Redesigning a nanobody against transcription initiation factor IIB

The starting design is a nanobody of 125 residues that rests against several helices and loops of its target, transcription initiation factor IIB from Nitrososphaerota, mainly through CDR2 and CDR3. All structures and effects described here are model predictions, untested by experiment.

Target sequence: MNIKKGDLAACYRLLVKELDLKIPVVDSVQNVARIASKIGLSEKTKRHAIDILRRAEETKISAGKNPMALAATALYISCVIMGEGHTQRDFAEAANITEVTIRNRYKGLFALIKD

Starting nanobody: QVQLVESGGGSVQAGGSLRLSCAASGYTVSDYLNGWFRQAPGKEREGVAALLGDDGSTYYADSVKGRFTVSLDNAKNTVYLQMNSLKPEDTALYYCAALNFEEDSPSGKGTYNYWGQGTQVTVSA

Predicted complex (target, then binder):
Amino acid sequence: MNIKKGDLAACYRLLVKELDLKIPVVDSVQNVARIASKIGLSEKTKRHAIDILRRAEETKISAGKNPMALAATALYISCVIMGEGHTQRDFAEAANITEVTIRNRYKGLFALIKD
Amino acid sequence: QVQLVESGGGSVQAGGSLRLSCAASGYTVSDYLNGWFRQAPGKEREGVAALLGDDGSTYYADSVKGRFTVSLDNAKNTVYLQMNSLKPEDTALYYCAALNFEEDSPSGKGTYNYWGQGTQVTVSA
């Protein structure tokens, strides 16, 4: 089955509309997808990471921070919570950042999902 | 030497309650992310709840939110999972796990540094 560029764009726009996402969060979805394609994560994990990034944008915690680092950290947190077997190094390598960067962002993003 | 020992599992009727304990030795629970996981026969292991030991932040899976509560007792170095309003769908082997974010992940099977052996929870209709 051949998937045209237009079909992918339409699916992407439908997802954005369905989740009521803002433009900055749309860029985060793309970043999550890029990192996740290198690691092989469940859809539940990817969706949870996108929710973290949406909350980060709404609360301005993401302001002035590297978008790829935020996406990698949100995915790492989601992976940890879901119990999937991946390391900080896996996410750092996929996002071309360091494990230290993930550790520096972790607590700020974890605060967004706490009850 | 690190050891995590789960206890408190058992059989209970739907609507009942159980409290699981995870007694830790070899590390301090307040320095770790403390996770509870479960695995039912034929299903993948899933995260249930987590607690950051240093500030008390908690996370719950949607399927258990409002019914399960994670907590810790620093004096006993023990993490608890209080499970209320239990359903047959909660039947699974329950594991506790601990993760120190300040260390690189070791080579091997997952992100968590330490895992318990598991305790069985069975909920009958």

Numbering is sequential along each chain and follows no antibody scheme. In CDR3, L99, T111 and Y112 gather around target V80, while F101 lies against target Y76 and Y106. In CDR2, L52, S57 and Y59 cover a surface that includes target I81, F110 and I113, and D54 forms a salt bridge with target K107. Each new design is made from, and compared with, the best one so far, called the parent.

The first substitution is N34->H, at a CDR1 position with no consistent target contact. The modelled interface improves, and this design becomes the parent. H34 makes no lasting contact either, but its neighbour L33 moves from target F110 to V80 and Y106. Binder F101 also reaches target R103, while T111 stops packing against target H86. The histidine probably acts indirectly, by adjusting how the loops sit.

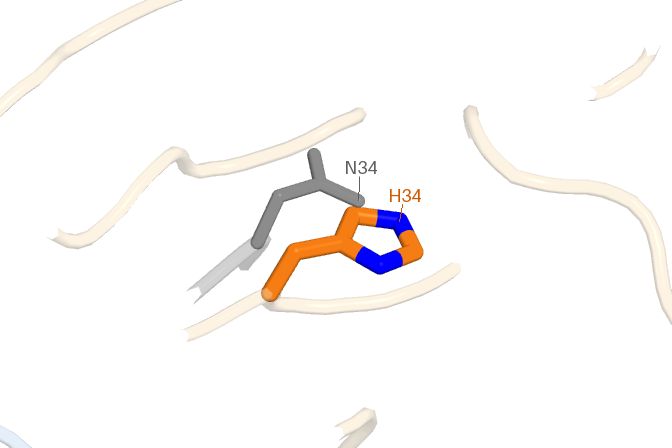
N34->H, with the old side chain gray and the new one orange; target residues, blue in close-ups, are too distant to appear here. These views use one predicted model apiece and draw its polar contacts as dashes; some don't hold up in repeat predictions, and the text doesn't count them.

Next comes D54->W, which replaces the CDR2 aspartate paired with target K107. The modelled interaction gets much weaker, and D54 stays. The variant cannot be placed reliably on the target. Tryptophan has no charge to offer the lysine and needs far more room, and either difference could be responsible.

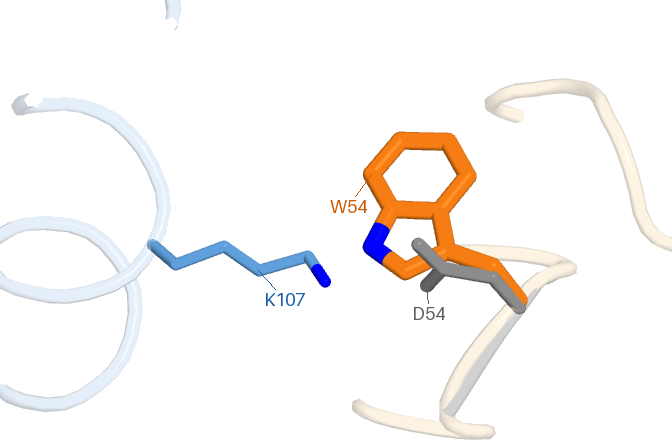
D54->W beside target K107, with the variant laid onto the parent's pose.

In CDR3, G110->E puts an acidic side chain on a glycine that only grazes target G85 and T87. The modelled interface is essentially unchanged, so the parent is kept. The glutamate merely brushes target T87, which suggests that it finds no useful partner. Binder D104 no longer sits near the like-charged target E99, with no evident net benefit.

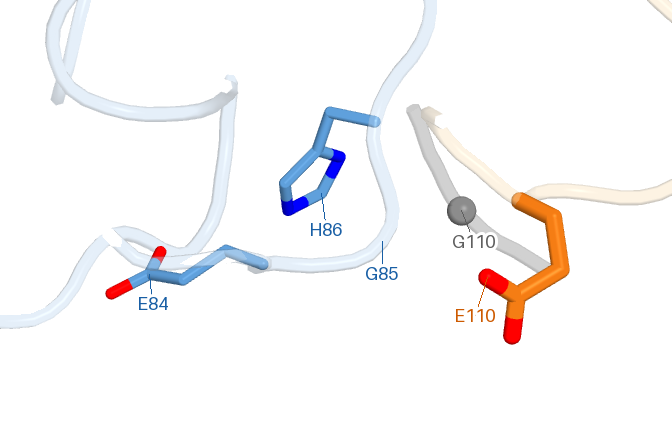
G110->E with target E84, G85 and H86.

D104->G removes that aspartate's side chain. Besides lying against target E99, D104 forms a salt bridge with target R89 and hydrogen bonds to the target backbone at Q88 and R89. The modelled interaction holds about level, and the substitution is not adopted. Glycine makes only glancing contact with target Q88, E99 and R103, and binder S57 leaves target K114. Relief from charge repulsion may roughly offset the lost bonds.

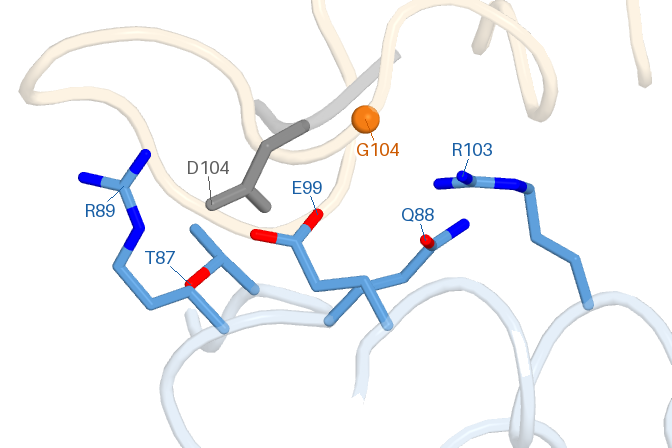
D104->G with target T87, Q88, R89, E99 and R103.

The next design combines L33->F, Y59->L, F101->L and E102->S. In the parent, L33 touches target V80 and Y106; Y59 covers target I81, F110 and I113; F101 meets target Y76, R103 and Y106; and E102 pairs with target R103. Together the substitutions make the modelled interaction weaker, and none is kept. F33 touches target V80 and F110, and L59 retains the tyrosine's partners. L101 loses target R103, and S102 cannot sustain the salt bridge, although binder D104 takes one up with the same arginine. Smaller side chains at 59 and 101 may fill their sites less well, but the individual effects cannot be separated.

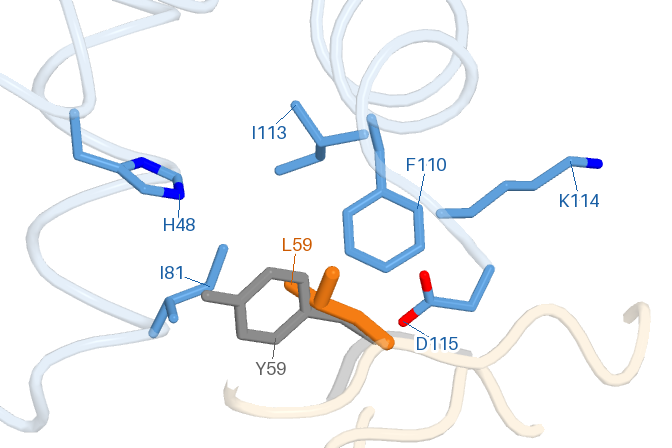
Y59->L amid target residues including I81, F110 and I113.

L33->Y, F101->E and E102->D revisit three of those positions, with the same parental contacts, and are joined by L52->M at a leucine resting on target K107 and F110. The modelled interface deteriorates sharply, and the parent stands. No dependable binding arrangement emerges. Placing a charged glutamate against target Y76 and Y106 is a plausible cause, though the other substitutions may contribute.

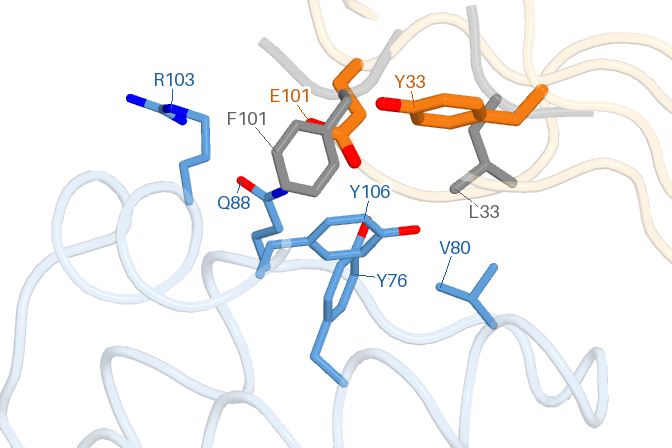
F101->E and L33->Y with target Y76, V80, Q88, R103 and Y106.

Another combination is L33->M, D104->E, T111->P and Y112->W. Binder L33, T111 and Y112 all touch target V80, while D104 pairs with target R89. T111 also hydrogen bonds to the target backbone at E84 and H86, and Y112 does so at V80. The modelled interaction gets stronger, and all four substitutions pass into the new parent. M33 lies against target V80 and F110, P111 against target Y76 and V80, and E104 has no settled partner. W112 preserves both the packing and the hydrogen bond at target V80. Its broader ring may cover the valine better, and proline may stiffen the loop, but this design alone cannot assign the credit.

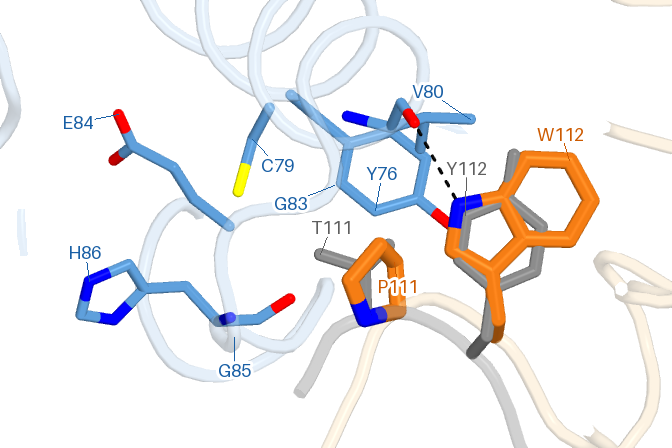
T111->P and Y112->W with target Y76, C79, V80 and the loop from G83 to H86.

On this parent, A50->I, L99->M, F101->Y and E102->H are made together. A50 has no regular target contact, L99 touches target V80, F101 lies against target Y76, R103 and Y106, and E102 now only skims target R103. The result is a weaker modelled interaction, and the design is dropped. I50 reaches target V80, I81 and F110, and M99 stays on the valine, but binder M33 loses its packing. Y101 trades the phenylalanine's packing partners for target K107, to which it hydrogen bonds. The isoleucine may simply displace M33, and the new polar contact may not repay the lost aromatic packing.

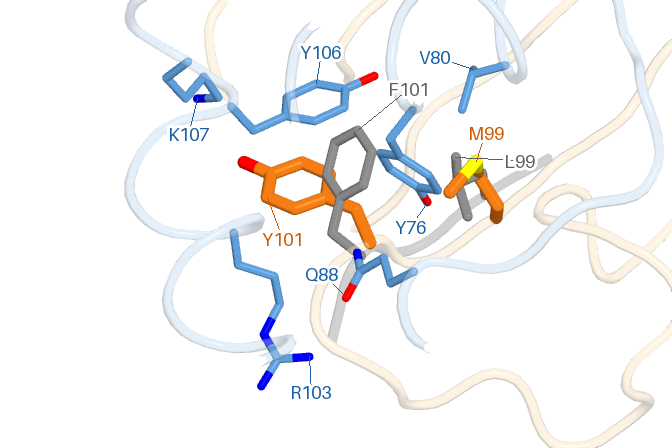
F101->Y and L99->M with target Y76, V80, Q88, R103, Y106 and K107.

A design confined to CDR2 carries A50->R, L52->M, D54->M and Y59->W. A50 has no stable partner, L52 and D54 both engage target K107, and L52 and Y59 share target F110. The modelled interface deteriorates severely, leaving the parent in place. There is no trustworthy pose to inspect. As with D54->W, the acid facing target K107 is gone, although added bulk at binder positions 50 and 59 could also matter.

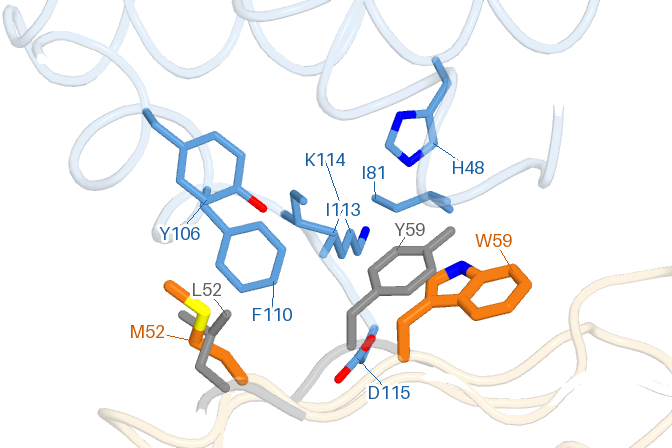
Y59->W and L52->M with target residues including I81, Y106, F110 and I113.

D55->E, Y59->L, E102->K and G110->S span two loops. D55 also forms a salt bridge with target K107, and Y59 covers target I81, F110 and I113. E102 lightly touches target R103, while the backbone of G110 hydrogen bonds to that of target H86. Here the modelled interaction becomes far weaker, and nothing is carried forward. The variant's placement is too uncertain for contacts to explain why. A lysine near target R103 could be repelled, and Y59->L has appeared in a weaker design before, but neither is tested alone.

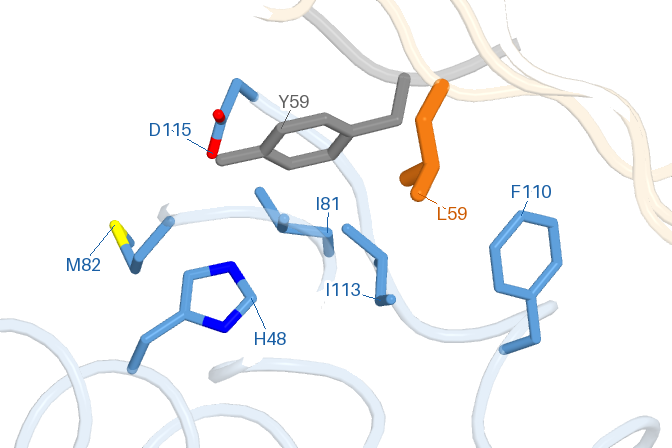
Y59->L with target H48, I81, M82, F110, I113 and D115.

The following design contains A50->M, S57->W, T58->D and F101->W. A50 is still without a partner, S57 touches target F110 and K114, T58 bonds backbone to backbone with target D115, and F101 sits against target Y76, R103 and Y106. The modelled interface deteriorates greatly, so the parent is retained. Yet contacts are plentiful: M50 reaches target V80 and I81, W57 spreads onto target K107 and A111, D58 keeps the backbone bond, and W101 still meets both target tyrosines. Meanwhile, binder M33 loses target F110 and Y59 loses target I113. The larger side chains may disturb the existing fit even as they touch more of the target.

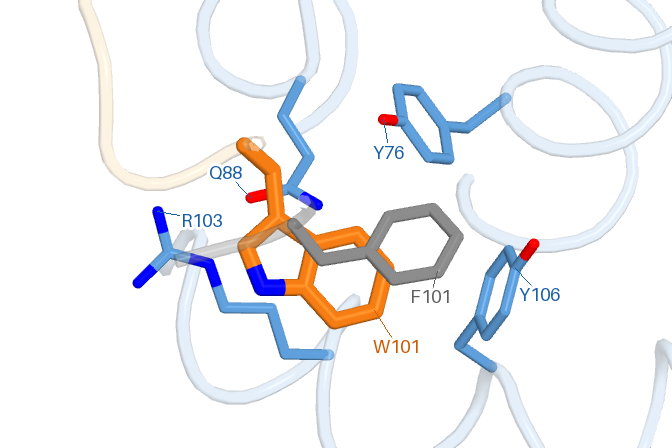
F101->W with target Y76, Q88, R103 and Y106.

The single substitution L99->R alters a CDR3 leucine that rests on target V80. It makes the modelled interaction much weaker, and leucine stays. No convincing pose is found. A long, charged side chain is probably costly to bury against this nonpolar part of the target.

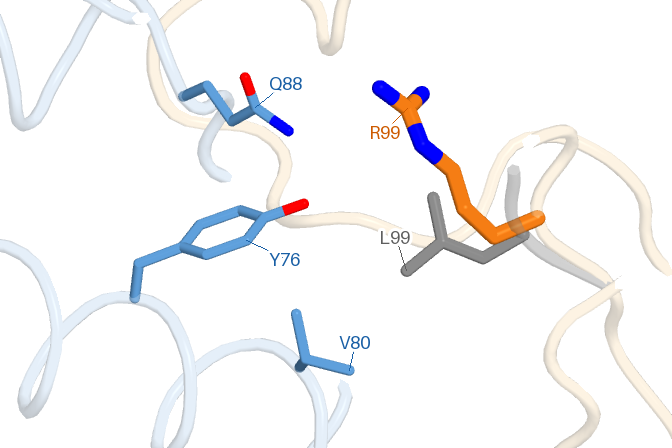
L99->R with target Y76, V80 and Q88, the variant laid onto the parent's pose.

G108->P replaces a CDR3 glycine that makes only faint contact with target T87. The modelled interface improves, making this design the parent. The proline itself just grazes target G85, but binder E104 now packs against and hydrogen bonds to target Y76, and L52 reaches target Y106. In exchange, M33 leaves target F110, and target D115 loses its hydrogen bond with binder Y60 and its salt bridge with binder K65. Proline restricts the backbone, so it may favor a loop shape that suits the target.

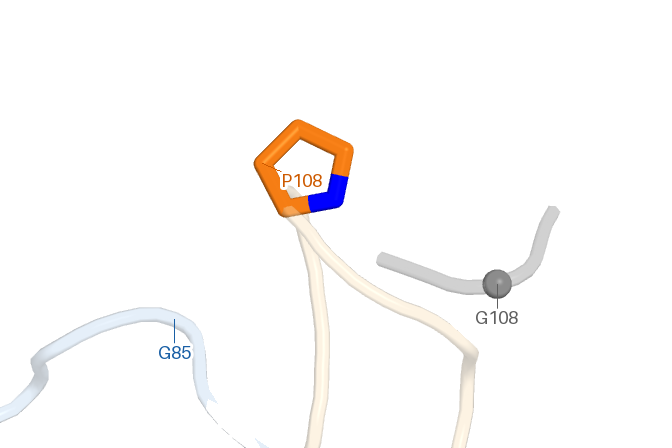
G108->P near target G85, with the earlier binder laid onto the new pose.

W112->Y restores the original residue where tryptophan covers target V80 and hydrogen bonds to its backbone. The modelled interaction gets far weaker, and W112 is kept. Tyrosine makes the same kinds of contact, but binder E104 loses target Y76 and L52 loses target Y106, while the bonds to target D115 return. This reversal shows that tryptophan matters in the present parent, perhaps because its larger ring helps set the angle at which the nanobody sits.

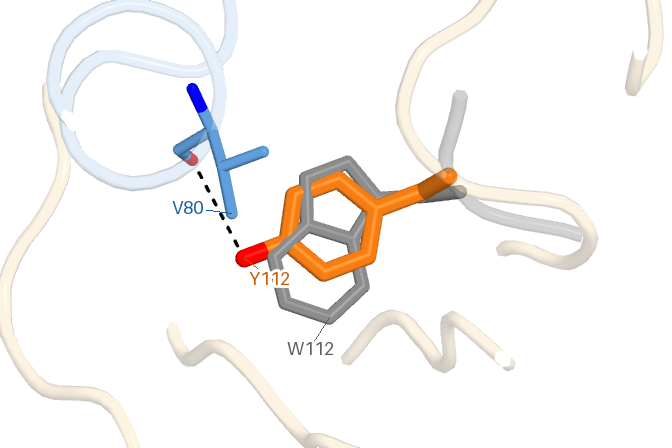
W112->Y beside target V80.

E102->D shortens an acidic side chain that lies against target R103. The modelled interface deteriorates, and glutamate remains. Aspartate forms a salt bridge with the arginine, and the bonds to target D115 reappear. However, binder F101 loses its backbone hydrogen bond to target Q88, E104 its hydrogen bond to target Y76, and L52 its contact with target Y106. Reaching the arginine with a shorter side chain may pull the loop out of position.

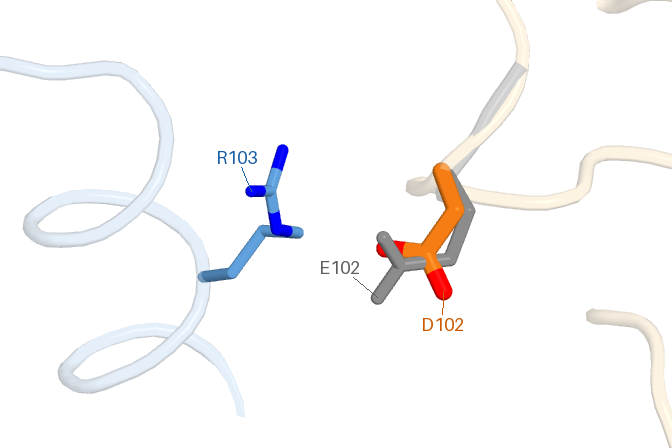
E102->D beside target R103.

S107->I changes a CDR3 serine that hydrogen bonds to target D90 and to the backbone of target G85. A much weaker modelled interaction follows, and the serine is retained. Isoleucine lies instead against target R103 and Y106, while binder E104 leaves target Y76 and L52 leaves target Y106. Without the hydroxyl, the loop probably loses an anchor and rearranges.

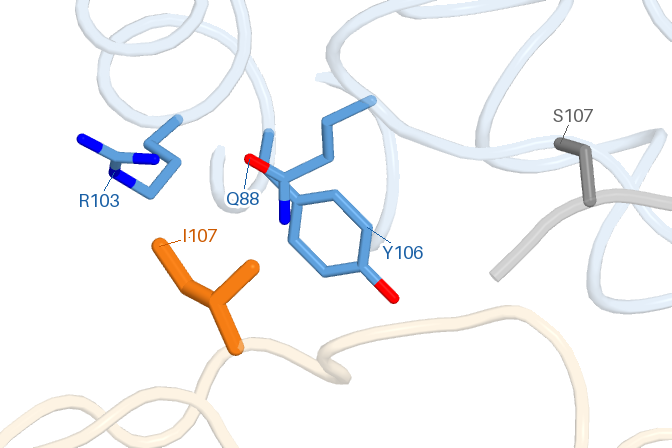
S107->I with target Q88, R103 and Y106, the parent laid onto the variant's pose.

The best design overall carries N34->H, L33->M, D104->E, T111->P, Y112->W and G108->P. Its modelled interaction is far stronger than that of the starting nanobody, and its interface is predicted with confidence.

Final nanobody: QVQLVESGGGSVQAGGSLRLSCAASGYTVSDYMHGWFRQAPGKEREGVAALLGDDGSTYYADSVKGRFTVSLDNAKNTVYLQMNSLKPEDTALYYCAALNFEEESPSPKGPWNYWGQGTQVTVSA

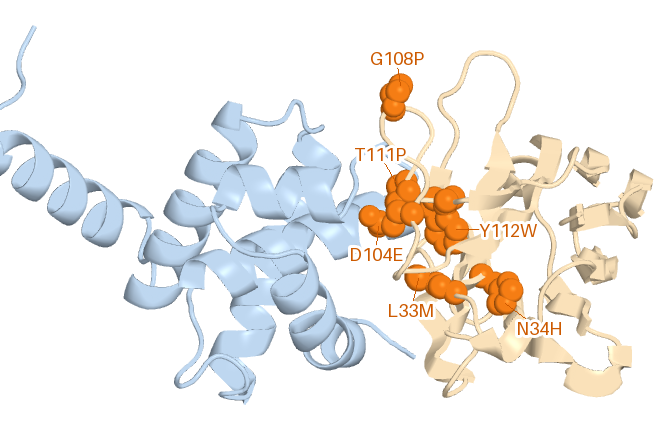
The final complex, with the target pale blue, the binder pale orange and side chains that differ from the start shown as orange spheres.

For this target, the predictions favor nonpolar cover over V80, supplied by binder M33, L99 and W112, with tryptophan clearly preferred to tyrosine at 112. They favor phenylalanine at binder position 101 against target Y76 and Y106, and binder L52 and Y59 around target F110, although replacements at these positions were examined only in combinations. The favored polar partners are binder D54 and D55 for target K107, E102 for target R103, E104 for target Y76, and the small hydroxyl-bearing S107 for target G85 and D90. Binder H34 and P108 appear to help by shaping the loops, with little direct contact.

The predictions argue against putting arginine beside target V80, replacing binder D54 or S107 with a hydrophobic residue, shortening binder E102, and enlarging several interface side chains at once. An added contact, even a salt bridge, is not expected to help if it unsettles the fit around it.